# Side-chain changes in a minibinder against a Bacillaceae PRD domain-containing protein

The target is a PRD domain-containing protein from Bacillaceae, and the sequence shown may be a single domain of it. Its binding site is largely helical, with hydrophobic side chains set among histidines and other polar or charged residues.

Target sequence: MIAEEIRKVIENSSDSSTCEKIILEVKELLKQANIQMTDAQWLSLVSHLSGMVYRSTHKKLIDPIDKELFNEVSSDSIKLAEKVCNLFNDLHEDEKYLLSIHFESARLKN

Starting minibinder, 76 residues: SKKMKLPPMKILLLLMVKALGEPMSEEEKEIEKAIDEGTITNEVFLSYMKRAHEKKPNDLIFTLMYNMAVTLARIN

Co-folded model of the target and the binder:
């Protein structure tokens, strides 16, 4: 059931092979960081990753964000998001801040 | 539902307010205060985020922020 939804995200992405590779690498990074996500959290993250593939592929930079809003996000969440962003080319440096919300949210359940 | 005193919830509120491009409304100020005080409920937060998203329902950034808000509410 969740696997079918993930497959649809990959198929509908702008670059299915890159999207699938990124999803697998992020899954491994989450395992190494001992971060557990519900199916809903995982699907939300996967959907965000597919948007990043689109932005990377098309060199479509997000607008700069107000970094000061993220001062209270843990450094571990930001660092993990930065590792994930480093799997891509041509992303705005602020992408890590948006992505970090997924990792911060997953940790709060613990 | 449980109260959330979370930086991510406040970050999403402020990002949504900035994306809407208008001065913070009285409702948004009340939500921010409730987040800061730890009295915010998932119902109030999601209701606001949904209504904000509905102003630009096909915009990728608005959709992303609403989906993240739903995720935050489900973990609490």
């Amino acid at each position: 059931m969740i696997a079918e939804e993930i497959r649809k995200v990959i198929e509908n992405s702008s670059d299915s092979s890159t999207c699938e590779k990124i999803i697998l690498e992020v899954k491994e990074l989450l395992k190494q960081a001992n971060i557990q996500m519900t199916d809903a959290q995982w699907l939300s993250l996967v959907s965000h990753l597919s948007g990043m593939v689109y932005r990377s592929t098309h060199k479509k930079l997000i607008d700069p964000i107000d970094k000061e809003l993220f001062n209270e996000v843990s450094s571990d969440s930001i660092k993990l998001a930065e590792k994930v962003c480093n799997l891509f080319n041509d992303l705005h440096e602020d992408e890590k801040y948006l992505l970090s919300i997924h990792f911060e949210s997953a940790r709060l359940k613990n | 539902s449980k109260k959330m005193k979370l930086p991510p919830m406040k970050i999403l509120l402020l990002l949504m307010v900035k994306a809407l491009g208008e001065p913070m409304s009285e409702e948004e100020k009340e939500i921010e205060k409730a987040i800061d005080e730890g009295t915010i409920t998932n119902e109030v937060f999601l209701s606001y985020m949904k209504r904000a998203h509905e102003k630009k329902p096909n915009d990728l950034i608005f959709t992303l922020m609403y989906n993240m808000a739903v995720t935050l509410a489900r973990i609490n």

The binder initially uses helix 1 to contact target Leu69, Phe70, Ile101 and Leu108, and helix 4 to contact target Gln41, Ser44, His48, Ile101 and His102. All structures and binding effects described here are computed, not measured.

## 1. Alanine in place of Met68

Alanine in place of binder Met68, in helix 4, is predicted to be deleterious and is not kept. Methionine rests against target Ile101 and His102, whereas the alanine variant cannot be placed reliably on the target. A methyl group is probably too short to fill this space.

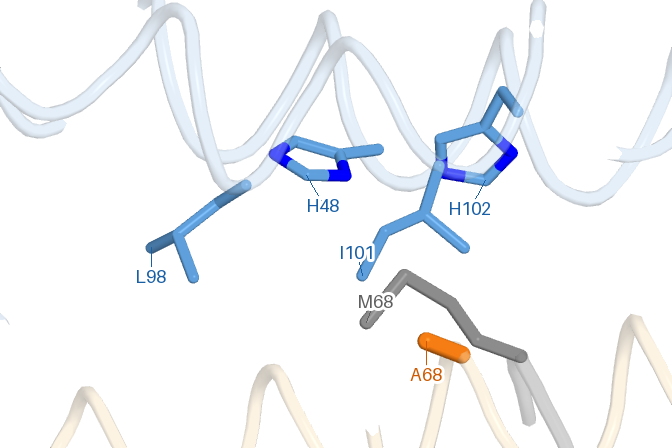
Alanine (orange) in place of binder Met68 (gray), with target His48, Leu98, Ile101 and His102 in blue. Each close-up shows one of several predicted models, with close polar atoms joined by dashes; the text follows the consensus of the predictions, so the two can differ.

## 2. Isoleucine in place of Leu72

Isoleucine in place of binder Leu72 is predicted to be neutral, so leucine stays. Both isomers only graze target Ser105 from helix 4, which may explain why their branching matters little.

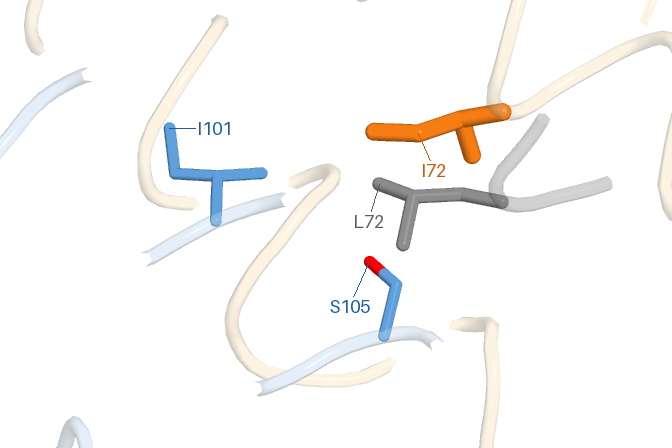
Isoleucine in place of binder Leu72, with target Ile101 and Ser105.

## 3. Lysine in place of Arg74

Predicted binding is essentially unchanged with lysine in place of binder Arg74, also in helix 4. Lysine preserves the positive charge and settles against target Ala40, which arginine hardly reaches, while binder Leu60 gains contact with target Arg55. These additions bring no evident benefit, and arginine is retained.

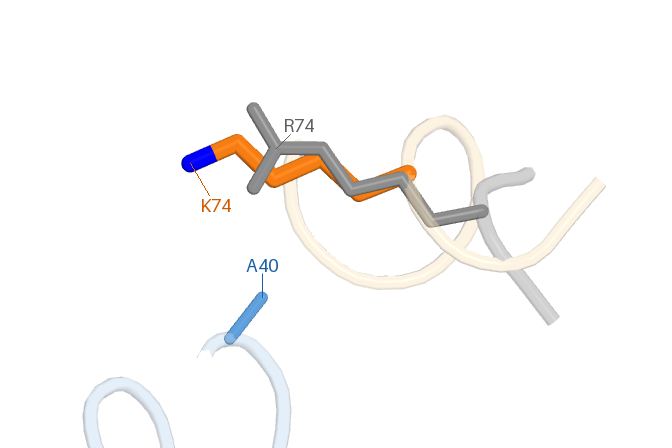
Lysine in place of binder Arg74, with target Ala40.

## 4. Glutamine in place of Leu60

Glutamine in place of binder Leu60 is computed to be favorable and is carried forward. Leucine makes no consistent target contact from this helix 4 position, but glutamine forms a hydrogen bond to target Arg55. A polar side chain plausibly suits this charged neighbor better than a hydrocarbon does. The gain comes although binder Thr71 loses its hydrogen bond to target Ser44.

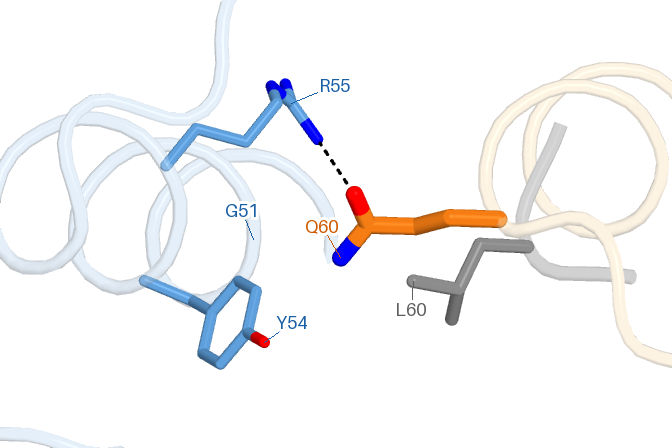
Glutamine in place of binder Leu60, with target Gly51, Tyr54 and Arg55.

## 5. Valine in place of Ile11

With valine in place of Ile11, in helix 1, the binder is predicted to bind more weakly than the best design so far. Both residues contact target Phe70 and Ile101, but valine is one carbon smaller and may fill this hydrophobic patch less well. Elsewhere, binder Thr71 regains its hydrogen bond to target Ser44, and binder Lys18 loses a salt bridge with target Asp66. Isoleucine stays.

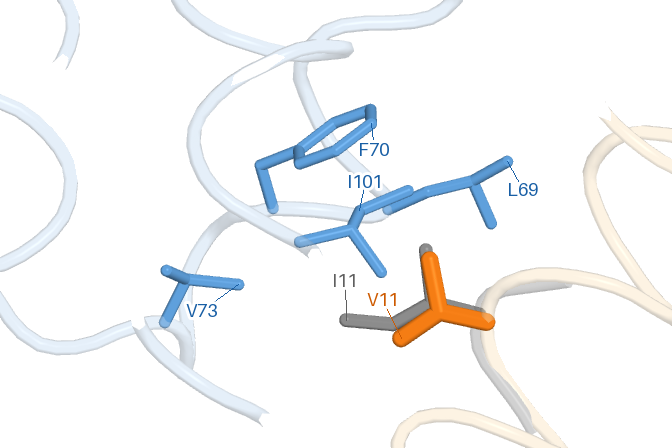
Valine in place of binder Ile11, with target Leu69, Phe70, Val73 and Ile101.

## 6. Phenylalanine in place of Ile61

Phenylalanine in place of binder Ile61, in helix 4, is expected to leave affinity about the same and is not adopted. Isoleucine skims target Ile62 and Leu98, whereas the larger ring lies against Leu98. Binder Lys5 also gains contact with target Glu72, so added contacts again bring no clear advantage.

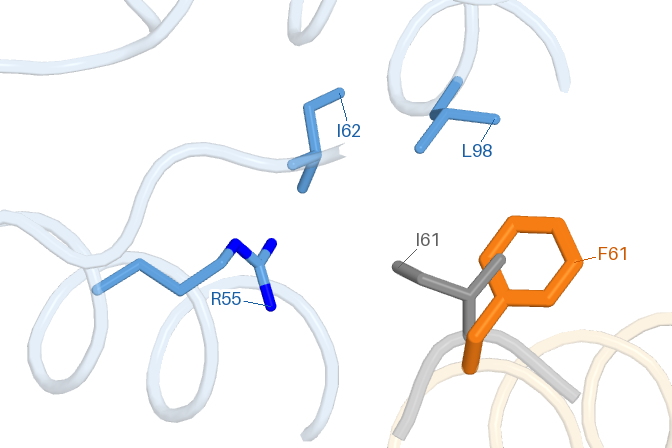
Phenylalanine in place of binder Ile61, with target Arg55, Ile62 and Leu98.

## 7. Tyrosine in place of Thr71

Tyrosine in place of binder Thr71 is computed to be unfavorable and is set aside. From helix 4, threonine contacts target Gln41 and Ser44, and tyrosine extends this to Ser105. Binder Ile61 gains contact with target Ile62, but binder Leu12 loses target Ile101, and binder Gln60 loses its hydrogen bond to target Arg55. The bulky ring may shift how the whole binder sits.

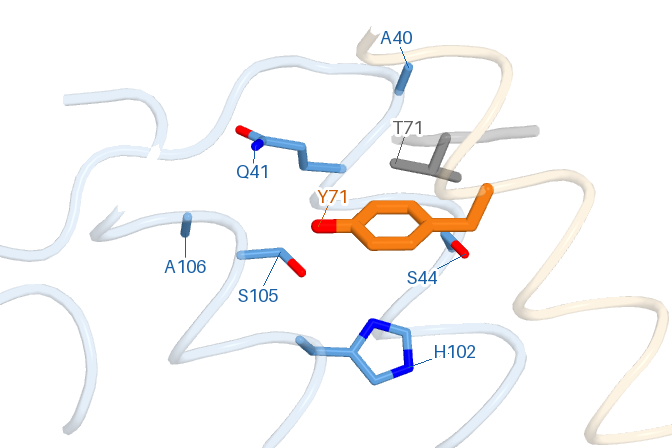
Tyrosine in place of binder Thr71, with target residues including Gln41, Ser44 and Ser105.

## 8. Tryptophan in place of Met68

Predicted binding is much weaker with tryptophan in place of binder Met68, so methionine stays. The methionine fits against target Ile101 and His102, but no dependable binding geometry emerges with tryptophan. Its rigid indole is probably too large for the space, although no specific clash can be identified.

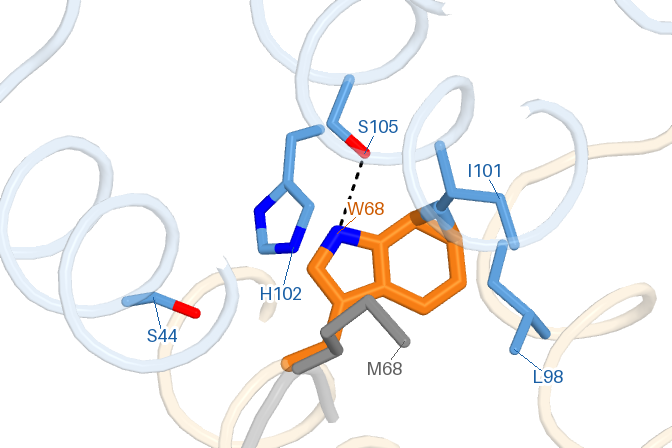
Tryptophan in place of binder Met68, with target Ser44, Leu98, Ile101, His102 and Ser105.

## 9. Alanine in place of Met68, alongside Gln60

Alanine in place of binder Met68, now in the design carrying Gln60, is expected to reduce affinity greatly and is rejected. Removing the side chain that meets target Ile101 and His102 again leaves the binder's placement uncertain. Together with step 8, this suggests that the position needs a side chain of intermediate size.

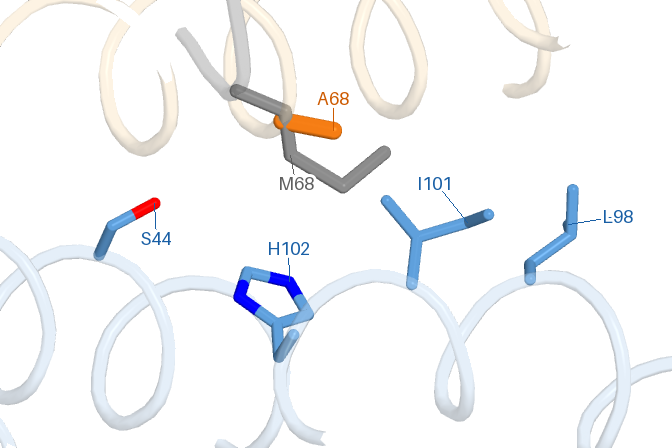
Alanine in place of binder Met68, with target Ser44, Leu98, Ile101 and His102.

## 10. Isoleucine in place of Pro7

With isoleucine in place of Pro7, the binder is predicted to bind much more tightly and becomes the best design so far. Proline has no persistent target contact, whereas isoleucine lies against target Glu72. Binder Leu15 trades target Phe70 for Ile65, and the salt bridge between binder Lys18 and target Asp66 is lost. Proline restricts the backbone and lacks an amide hydrogen, so its removal may let helix 1 settle more favorably.

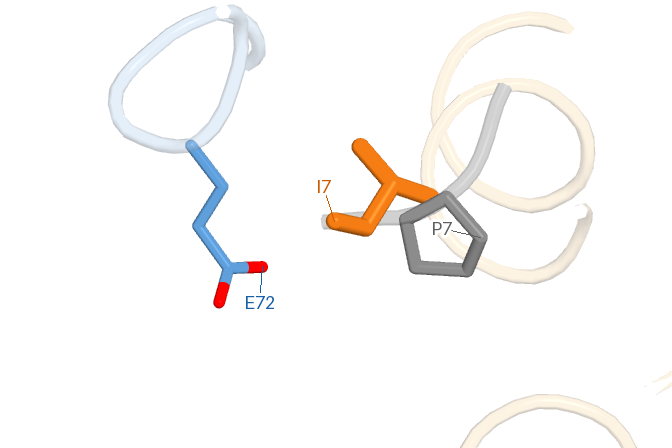
Isoleucine in place of binder Pro7, with target Glu72.

## 11. Leucine in place of Pro8

Leucine in place of binder Pro8 is predicted to be beneficial and is kept. Proline only brushes target Ile101, Ser105 and Leu108, while leucine makes fuller contact with Glu104 and Ser105. Binder Met4 now meets target Glu104, and binder Ile11 exchanges target Ile101 for Leu69. Both the longer reach of leucine and its preference for helices may contribute at this helix 1 position.

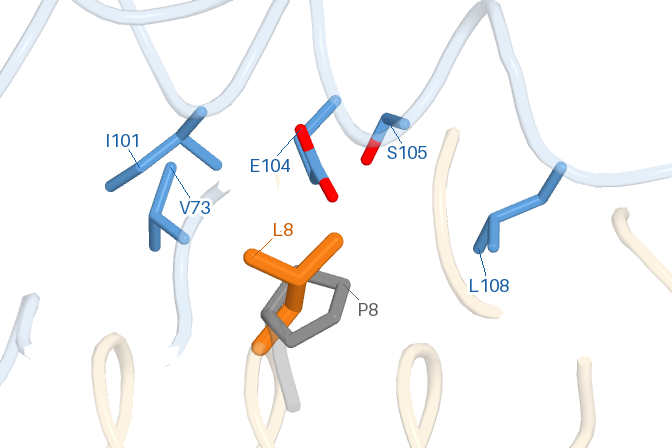
Leucine in place of binder Pro8, with target Val73, Ile101, Glu104, Ser105 and Leu108.

## 12. Valine in place of Ile75

Valine in place of binder Ile75 makes little difference to predicted binding and is not adopted. Isoleucine, in the terminal loop, contacts target Ser105 and Leu108, and valine keeps only Leu108. The contact with Ser105 therefore appears dispensable from this position.

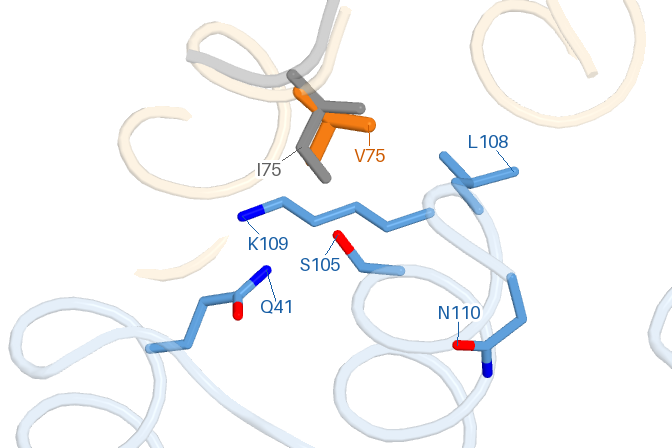
Valine in place of binder Ile75, with target residues including Ser105 and Leu108.

## 13. Serine in place of Gln60

Serine in place of binder Gln60 is predicted to be neutral, and glutamine remains. The shorter serine gives up the hydrogen bond to target Arg55 and scarcely reaches that residue. The benefit in step 4 may thus owe more to replacing leucine with a polar residue than to that particular bond.

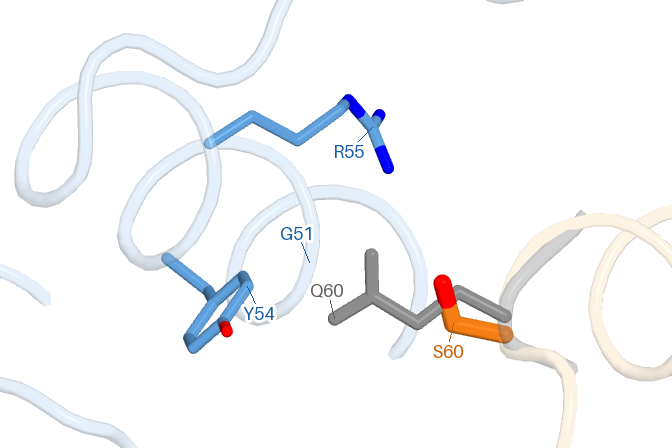
Serine in place of binder Gln60, with target Gly51, Tyr54 and Arg55.

## 14. Tryptophan in place of Thr71

Tryptophan in place of binder Thr71 is computed to be strongly unfavorable and is discarded. Threonine now contacts target Ala40 and Gln41. Tryptophan spreads across target Gln41, Ser44, Ile101, His102 and Ser105, with a hydrogen bond to Ser44. These contacts alone do not explain the loss, but as with tyrosine, a large ring may prevent the surrounding interface from seating well.

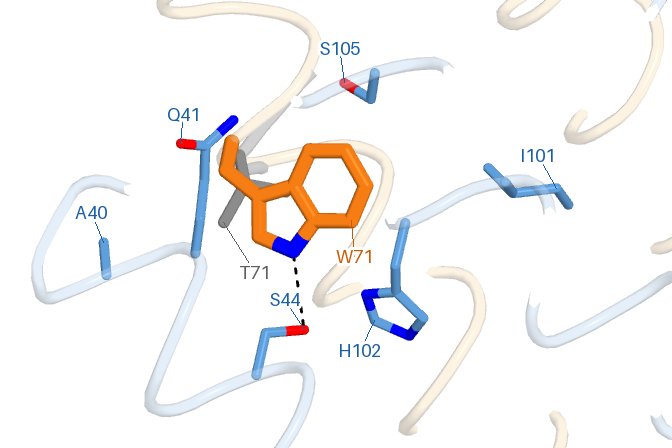
Tryptophan in place of binder Thr71, with target Ala40, Gln41, Ser44, Ile101, His102 and Ser105.

## 15. Lysine in place of Met4

Predicted binding is about the same with lysine in place of binder Met4, in helix 1. Methionine lies against target Glu104 and Leu108. Lysine keeps the Leu108 contact, forms a salt bridge with Glu104 and donates a hydrogen bond to the backbone of target Glu72. The cost of removing water from these groups may offset the new bonds, and methionine is retained.

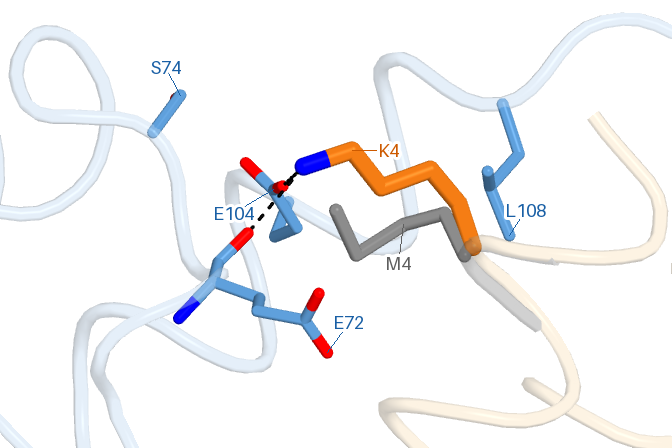
Lysine in place of binder Met4, with target Glu72, Ser74, Glu104 and Leu108.

## 16. Alanine in place of Ile7

Alanine in place of binder Ile7 is computed to be neutral, so isoleucine stays. Both side chains contact target Glu72. Since a methyl group suffices, the large gain in step 10 probably reflects the removal of proline more than the bulk of isoleucine.

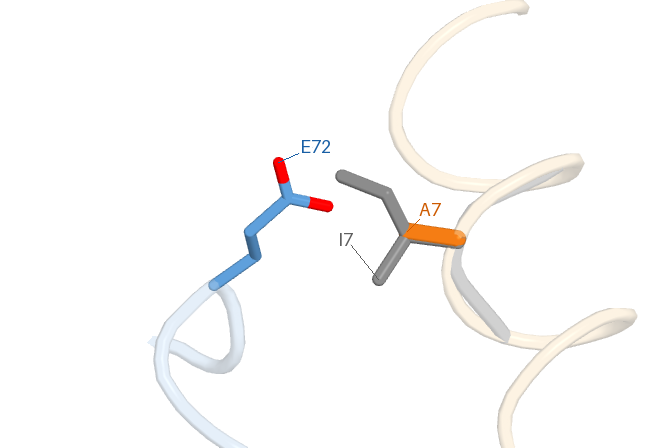
Alanine in place of binder Ile7, with target Glu72.

## 17. Leucine in place of Met68

Leucine in place of binder Met68 is expected to leave affinity essentially unchanged and is not carried forward. It preserves the contacts with target Ile101 and His102, while binder Leu64 gains target Leu98. Leucine resembles methionine in volume and hydrophobicity, which likely explains why it is tolerated where alanine and tryptophan are not.

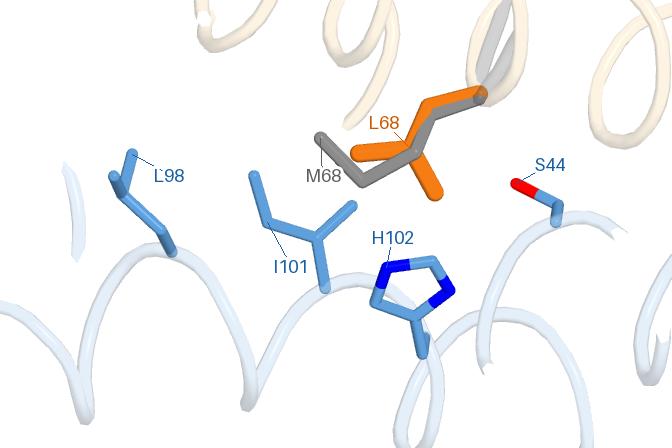
Leucine in place of binder Met68, with target Ser44, Leu98, Ile101 and His102.

## The final design and the target's preferences

The best design overall carries isoleucine in place of Pro7, leucine in place of Pro8 and glutamine in place of Leu60. It is predicted to bind much more tightly than the starting design, and its interface is modelled with confidence.

Final sequence: SKKMKLILMKILLLLMVKALGEPMSEEEKEIEKAIDEGTITNEVFLSYMKRAHEKKPNDQIFTLMYNMAVTLARIN

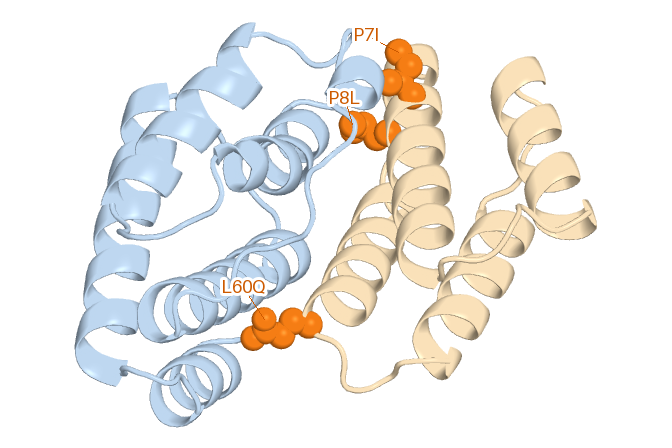
The final complex, with the target in pale blue, the binder in pale orange and the side chains that differ from the start as orange spheres.

Two binder helices carry the modelled interface. In helix 1, Ile11, Leu12, Leu14 and Leu15 cover target Ile65, Leu69, Phe70 and Ile101, and the predictions favor isoleucine over the smaller valine at position 11. They also favor replacing both prolines, with isoleucine or alanine at position 7, beside target Glu72, and leucine at position 8, beside target Glu104 and Ser105.

In helix 4, where binder Leu64 rests on target His48, the predictions favor a medium-sized hydrophobic residue at position 68, either methionine or leucine, against target Ile101 and His102. They prefer polar glutamine or serine at position 60, near target Arg55, and compact threonine at position 71. Binder positions 4, 61, 72, 74 and 75 each tolerate the one alternative tried. The predictions argue most strongly against alanine or tryptophan at position 68 and against large aromatic rings at position 71, especially tryptophan, even though such rings touch more of the target.